Nanobody replacements against a Mu transposase domain-containing protein

The target was a Mu transposase domain-containing protein from Bacillaceae, possibly a single domain of it: MGTVKPLFPTSRWESREVSKDCFISYLGNKYSVPFRFASQRVKIRVTLEQELEIYDELECIAQHPLISEKAKMSMKAEHFEGIHSAKKRAEAKES

The starting nanobody, numbered sequentially along the chain, was: QVQLVESGGGLVQPGRSLRLSCAASGYTGDIILMAWYRQAPGKQRELVASILLSGWTNYADSVKGRFTISRDNGKNTVYLQMNSLKPEDTAVYYCNVNLSPYWGQGTQVTVSS

Folding the sequences together gives this model.
């Protein structure tokens, strides 16, 4: 039986737009998201462990330690995996 | 095949400046993120600075205010202006694009009196 972790009914969920750079902004910092979600809306929350969780519907698509400073980036290499191959082949066709 | 070529390193006295360059070639996708890393002997490679295609930048605390990252999107080239160099900045500097597993040979920066 699949078990989906229940969302707290009063959790502080927020929506964010994923930039074309594949990042969302939260409290003055940027956090990467898998590049397939570029230009889409996602939902975010901060856990009790001070982790920023990023969701597409019920799927957690990224998790980052929450940054307490400003003007910093949190980046995950897996969010960029395959980007140079898939996207460039399409662009080469257009050239 | 992706190729990254770093240049601009050298031996300098503390307090002096260097400007590093890195050209990316053979890259067939968008270069969204460009970054500089450095690795001193016996230490792990660490992020120094990064810059998004949009121009947004991030710096390690140890270099903030002294180093400036920039990019020329028309040339797929990233730069690192290093001012007020300290012996602690001694390392091999590597560039990277899109957090990919491709690395160049790096360029040695040595800051010593």
């Amino acid at each position: 039986m699949g078990t989906v972790k229940p969302l707290f009914p009063t959790s502080r969920w927020e929506s964010r737009e994923v930039s074309k750079d594949c990042f969302i902004s939260y409290l003055g910092n940027k956090y990467s998201v898998p590049f397939r979600f570029a230009s889409q809306r996602v939902k975010i929350r901060v856990t009790l462990e001070q982790e920023l969780e990023i969701y597409d519907e019920l799927e957690c698509i990224a998790q980052h330690p929450l940054i307490s400073e400003k003007a910093k980036m949190s980046m995950k290499a897996e969010h960029f995996e395959g980007i140079h191959s898939a996207k460039k082949r399409a662009e080469a066709k257009e050239s | 095949q992706v190729q990254l070529v770093e240049s601009g390193g050298g031996l300098v006295q503390p307090g002096r400046s260097l400007r590093l360059s890195c050209a990316a070639s053979g890259y067939t996708g968008d270069i969204i993120l460009m970054a500089w890393y450095r690795q001193a002997p016996g230490k792990q490679r660490e992020l120094v600075a990064s810059i998004l295609l949009s121009g947004w930048t991030n710096y390690a605390d140890s270099v903030k205010g002294r180093f400036t990252i920039s990019r020329d999107n028309g040339k797929n080239t990233v730069y690192l202006q290093m001012n007020s160099l300290k012996p602690e900045d001694t390392a091999v500097y590597y560039c990277n694009v899109n957090l990919s597993p491709y690395w160049g040979q790096g360029t040695q920066v040595t800051v010593s009196s």

All structures and effects on binding were computed predictions, not measurements.

1. Relative to the running best, here the starting nanobody, S100G was predicted to bind about the same. Neither Ser100 in CDR3 nor its replacement made steady contact with the target, which may be why removing the hydroxyl mattered little. The binder's Tyr102 stopped resting against target His84 at no evident cost. Serine stayed.

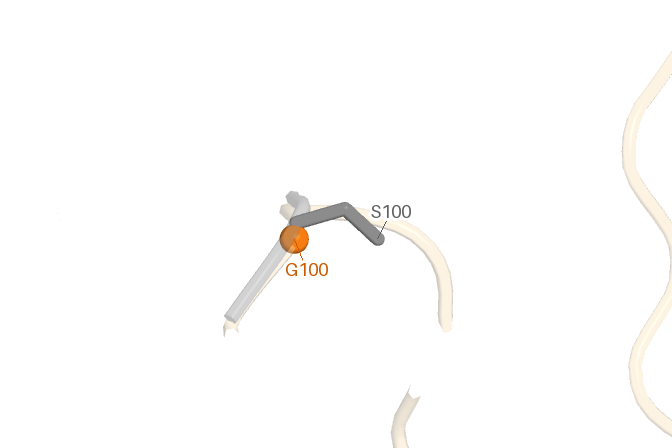
S100G, with no target residue near enough to draw; close-ups show the old side chain in gray, the new one in orange and target residues in blue. Throughout, dashed lines are the polar contacts of just the one model drawn; a bond that most other predictions lack is treated as absent in the text.

2. For binding to the target, N98F was predicted to be highly detrimental and was dropped. Asn98 in CDR3 had lain against Phe80 and Ile83 in a target helix. Those hydrophobic neighbors might seem to suit phenylalanine, but the mutant could not be placed on the target with confidence. The ring may have needed more room than the site offered.

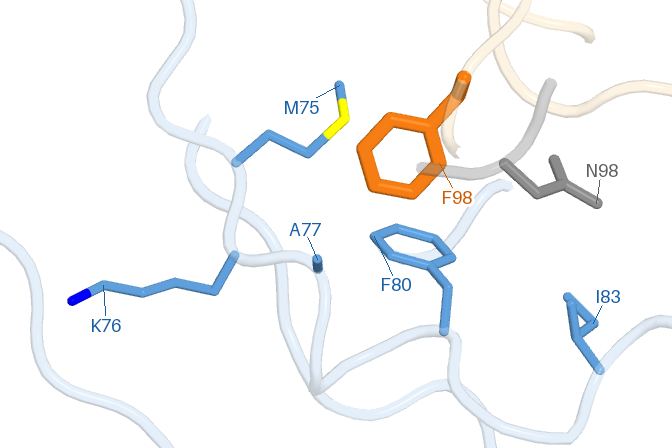
N98F with target Met75, Lys76, Ala77, Phe80 and Ile83.

3. When N58Y was introduced, the modelled complex was weaker, so asparagine remained. Asn58 in CDR2 had rested on the target strand carrying Lys72 and Met73. No reliable binding arrangement emerged with tyrosine, so a poor fit of the bulky ring along this strand was only an inference.

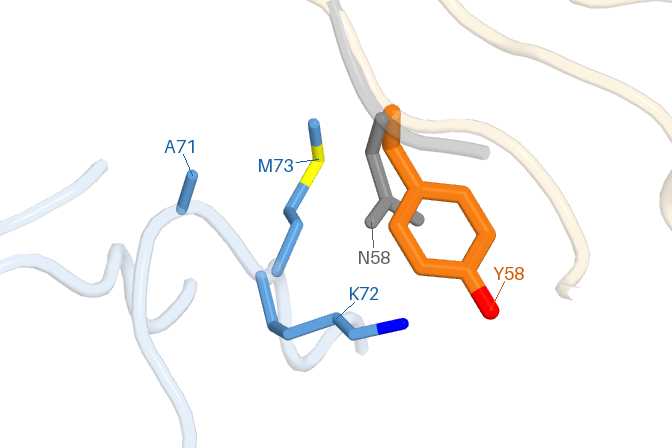
N58Y beside target Ala71, Lys72 and Met73.

4. With N98M present, the binder's hold was expected to loosen, and the replacement was set aside. The packing of Asn98 against target Phe80 and Ile83 gave way to an uncertain pose. Flexible methionine cost less than phenylalanine had, but both results suggested that this position preferred something small or polar.

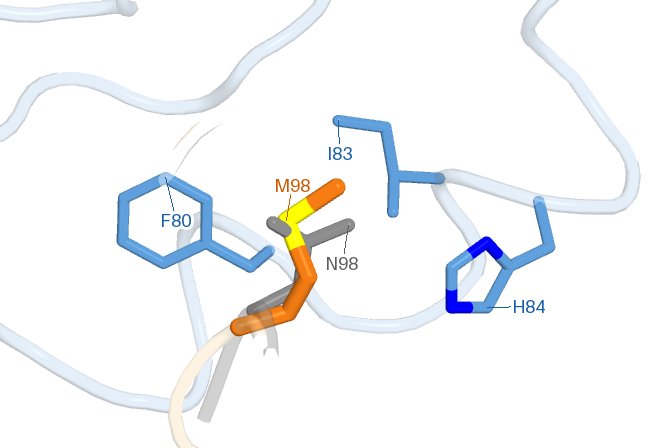
N98M with target Phe80, Ile83 and His84.

5. In silico, the T57R mutant's affinity improved greatly, and it became the running best. Thr57 in CDR2 had only grazed target Ala71 and Met73, and arginine found no steady partner. Over in CDR1, Thr28 gained packing and hydrogen bonds with target His84, while the binder's Ile32 and Asn98 lost touch with target Ile83, and its Tyr102 with His84. The binder may have settled differently, but the contacts at position 57 did not explain the gain.

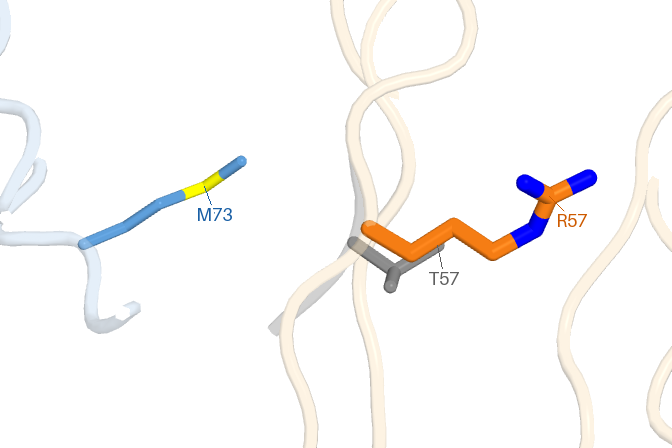
T57R near target Met73.

6. Carrying Y59R, the binder was predicted to engage the target less readily, and tyrosine was kept. This CDR2 position hydrogen-bonded to target Lys72 through its backbone both before and after the replacement. However, the binder's Thr28 lost its newly gained contacts with target His84, hinting that the tyrosine side chain helped position the binder indirectly.

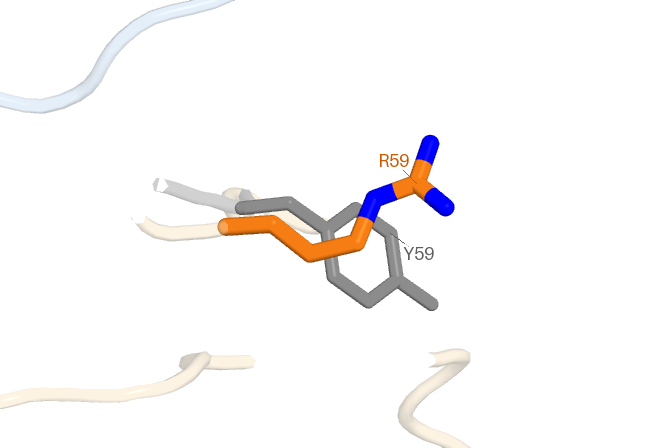
Y59R, with no target residue close enough to show.

7. Relative to the running best, G26T was computed to bind worse and was discarded. Gly26 in CDR1 had brushed target His84, whereas threonine made no lasting contact. The binder's Ile32 regained target Ile83, but its Val2 came off His84 and its Thr28 lost part of its hydrogen bonding there. Glycine permits backbone shapes that branched threonine resists, and the loop may have needed one.

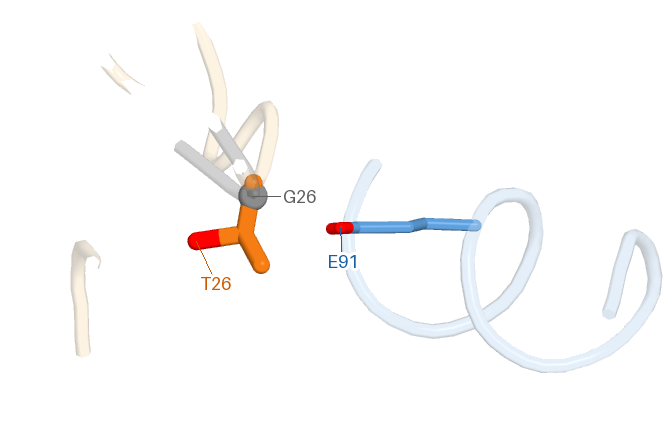
G26T with target Glu91.

8. For predicted binding, W56L was detrimental, so tryptophan stayed. Trp56 in CDR2 had spread across target Lys30, Ala71, Lys72 and Met73, while leucine reached only Lys30. CDR1 also traded some Thr28 contacts with target His84 for backbone-to-backbone hydrogen bonds from Thr28 and Gly29. The broad indole ring probably covered a surface that leucine was too small to span.

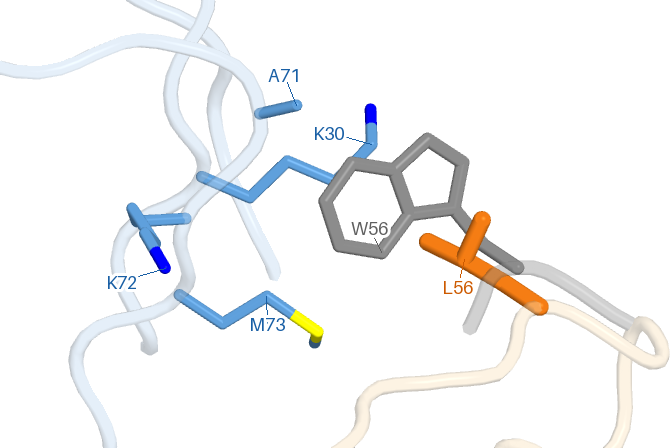
W56L against target Lys30, Ala71, Lys72 and Met73.

9. When L99Y was introduced, the predicted complex was much weaker, and the mutant went no further. Leu99 in CDR3 had nestled among target Met75, Lys76, Ala77 and Phe80, a largely hydrophobic patch. Tyrosine left the binder without a dependable pose, perhaps because its long, flat ring and polar tip fitted poorly where a compact aliphatic group had been.

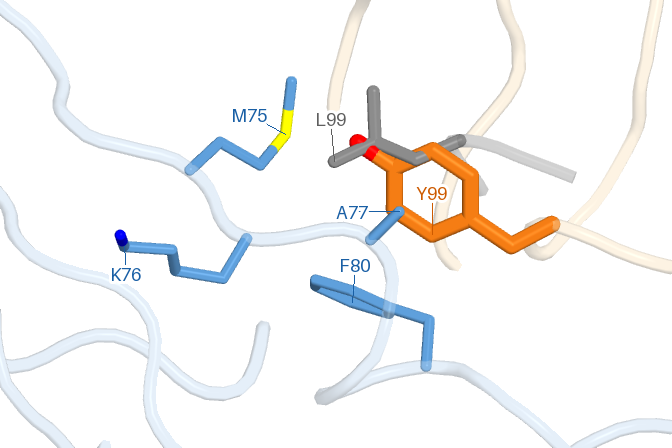
L99Y with target Met75, Lys76, Ala77 and Phe80.

10. With I32Y in place, the binder's hold was expected to loosen sharply, and isoleucine was retained. Ile32 in CDR1 had touched target Asp21 and Phe80, and tyrosine added Lys20, Cys22 and Ile83. Elsewhere, though, the binder lost Val2 packing and a Thr28 hydrogen bond at target His84, along with the bond from Tyr59 to target Lys72. Accommodating the ring seemed to disturb the rest of the interface.

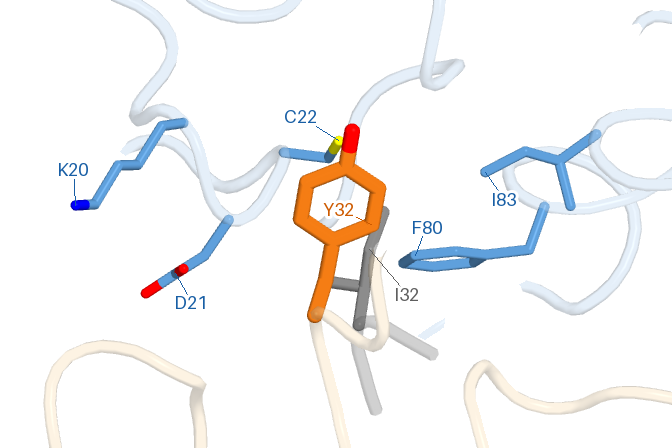
I32Y among target Lys20, Asp21, Cys22, Phe80 and Ile83.

11. In silico, the Y59S mutant's affinity declined, leaving the running best unchanged. Serine lost the backbone hydrogen bond to target Lys72 and only skimmed that residue. The binder's Thr28 also gave up contacts with target His84, although its Gly29 gained a backbone bond there and its Ile32 and Asn98 met target Ile83. Since arginine had kept the Lys72 bond and still fared worse, the tyrosine side chain itself probably mattered.

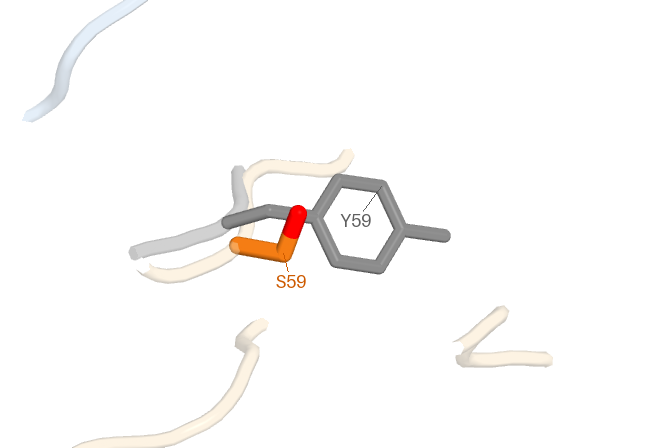
Y59S, with no target residue within drawing range.

12. Bearing S54V, the binder was predicted to bind far less readily, so serine stayed. Ser54 in CDR2 had hydrogen-bonded to target Asp21, and the mutant had no trustworthy placement. Valine has no hydroxyl to offer a carboxylate, so the likely cost was exchanging a polar partner for hydrophobic bulk beside a charge.

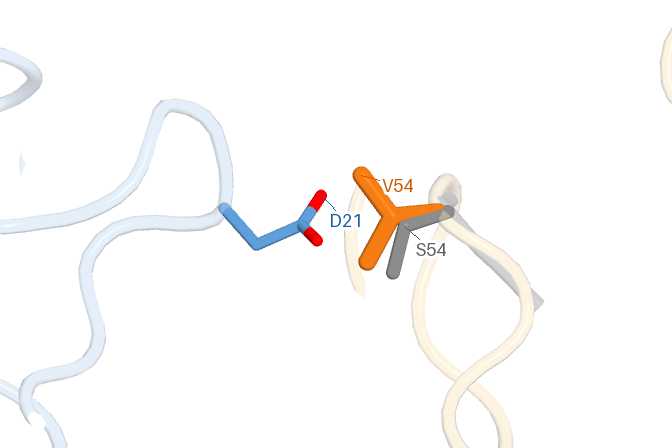
S54V, laid onto the earlier design's pose, with target Asp21.

13. Relative to the running best, G26S was predicted to bind worse and was not kept. Like threonine, serine lost glycine's glancing contact with target His84, and the same Val2 and Thr28 interactions disappeared from the binder. That even a small, unbranched side chain did this strengthened the inference that CDR1 needed glycine here.

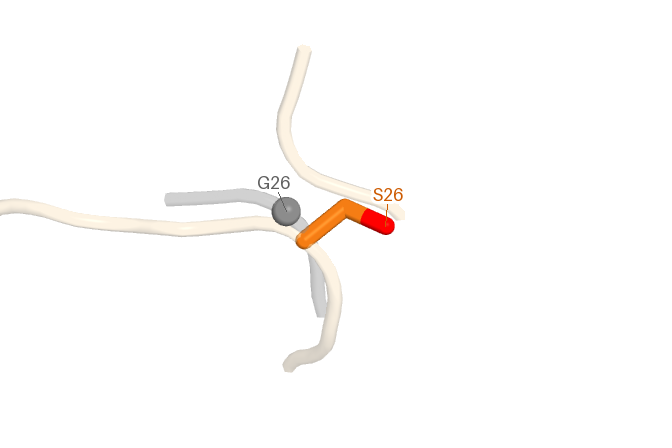
G26S, with no target residue near enough to appear.

14. For binding to the target, N58D was predicted to be beneficial, and it joined T57R in the running best. Aspartate preserved asparagine's packing against target Lys72 and Met73, adding a salt bridge to Lys72 and a hydrogen bond to the Met73 backbone. Unlike tyrosine, it was nearly the same shape as asparagine, which plausibly let it add polar interactions without crowding the strand.

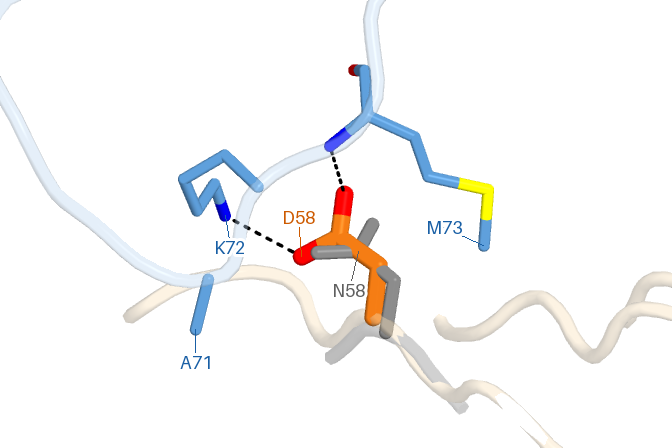
N58D beside target Ala71, Lys72 and Met73.

15. When L99G was introduced, the modelled complex was far weaker, and leucine remained. In place of leucine's packing against target Met75, Lys76, Ala77 and Phe80, glycine made only faint contact with Met75 and Ala77. Removing the side chain presumably left the hydrophobic patch uncovered and may also have loosened CDR3.

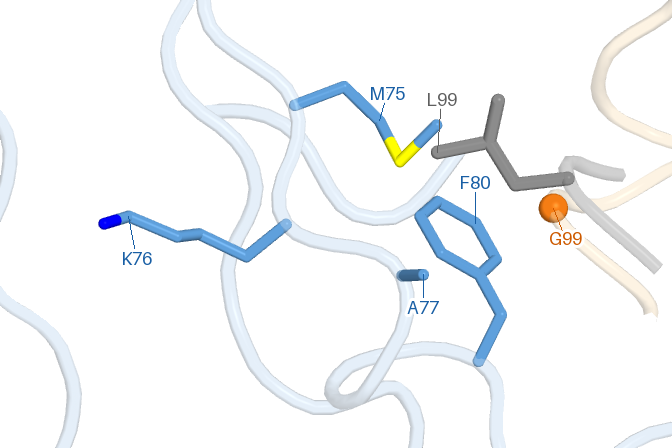
L99G with target Met75, Lys76, Ala77 and Phe80.

16. With D58Q present, the binder's hold was expected to stay about the same, so aspartate was carried forward. Glutamine lost the salt bridge but kept the packing on target Lys72 and Met73 and the hydrogen bond to the Met73 backbone. That bond may therefore have mattered more than the charge. New packing could also have compensated, since the binder's Ile32, Ser50 and Leu52 now met target Ile83, Met73 and Lys30, respectively.

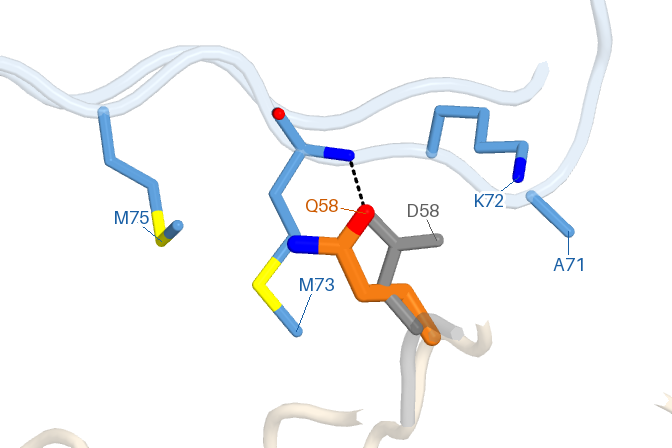
D58Q with target Ala71, Lys72, Met73 and Met75.

17. In silico, the I32L mutant's affinity improved over the running best, and the replacement was adopted. Leucine kept the contacts with target Asp21 and Phe80 and extended to Cys22 and Ile83, while the binder's Ser50 settled against target Met73. Branching one carbon farther from the backbone apparently let it fill this site without the losses elsewhere that had accompanied tyrosine.

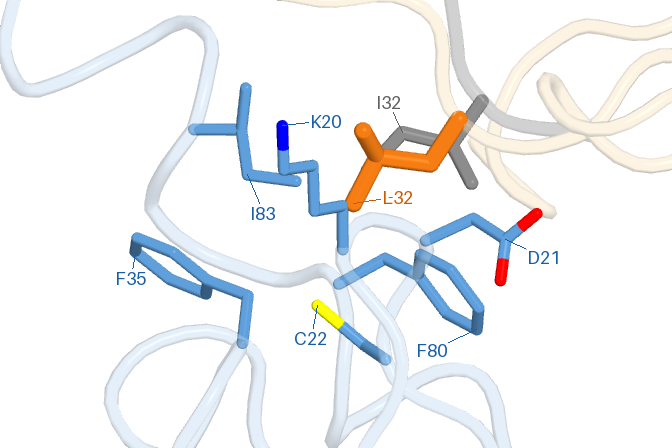
I32L among target Lys20, Asp21, Cys22, Phe35, Phe80 and Ile83.

18. Carrying Y102H, the binder was predicted to bind less readily, and the replacement was dropped. In the running best, Tyr102 of CDR3 lay against target His84, but histidine made no steady contact. The binder's Val2 packing and some Thr28 hydrogen bonds at His84 went too, suggesting that the larger ring helped hold this cluster together.

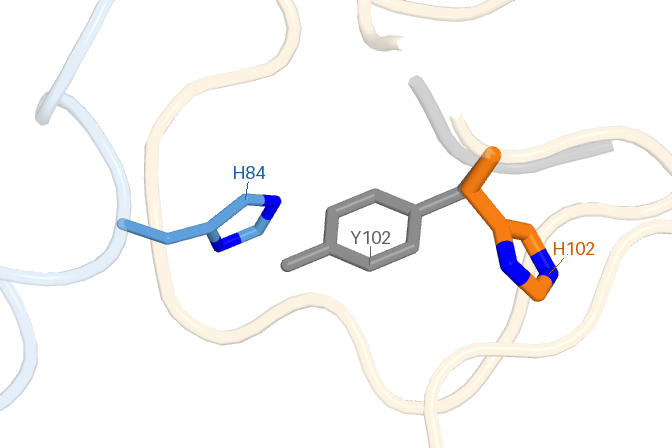
Y102H with target His84.

19. Relative to the running best, L99P was computed to bind far worse and was rejected. Leucine's contacts with target Met75, Lys76, Ala77 and Phe80 gave way to an unreliable pose. Proline has less reach and restricts the backbone, so, like tyrosine and glycine, it probably could not reproduce leucine's fit.

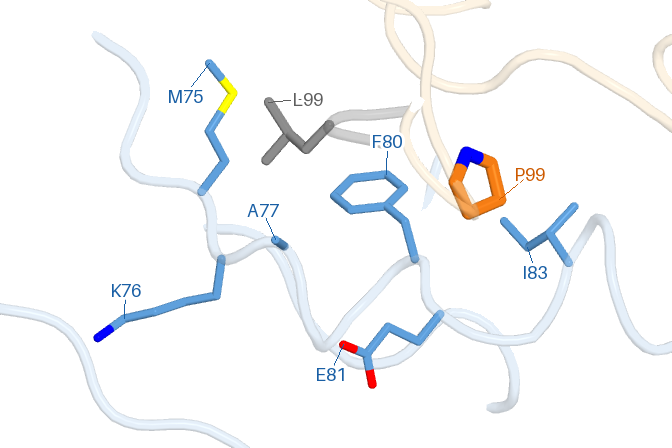
L99P, laid onto the earlier design's pose, with target Met75, Lys76, Ala77, Phe80, Glu81 and Ile83.

The best design overall carried T57R, N58D and I32L and was predicted to bind far better than the start: QVQLVESGGGLVQPGRSLRLSCAASGYTGDILLMAWYRQAPGKQRELVASILLSGWRDYADSVKGRFTISRDNGKNTVYLQMNSLKPEDTAVYYCNVNLSPYWGQGTQVTVSS

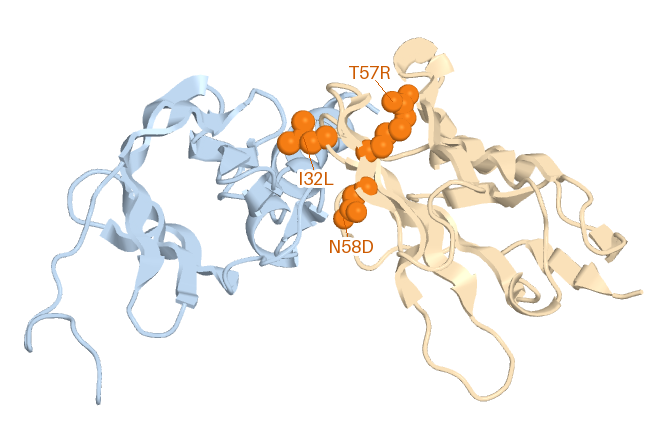
The whole final complex, with the target in pale blue, the binder in pale orange and side chains that differ from the start as orange spheres.

The predictions favored medium-sized aliphatic side chains around target Phe80, with binder Leu32 reaching Cys22 and Ile83 and binder Leu99 covering Met75 to Ala77. Along target Lys72 and Met73, they favored a broad ring at binder position 56 and, at 58, an aspartate or glutamine able to hydrogen-bond to the backbone. Target Asp21 appeared to need a small hydrogen-bond donor such as Ser54, while target His84 was held by the binder's Val2, Tyr27, Thr28 and Tyr102.

The predictions also favored Gly26, Tyr59 and especially Arg57 in the binder, for reasons that direct contacts did not settle. They argued against tyrosine at 32, 58 or 99, large hydrophobic residues in place of Asn98, valine at 54, and smaller side chains at 56, 99 or 102. Extra bulk near the target was a poor bet here compared with a close match in shape that left the other contacts intact.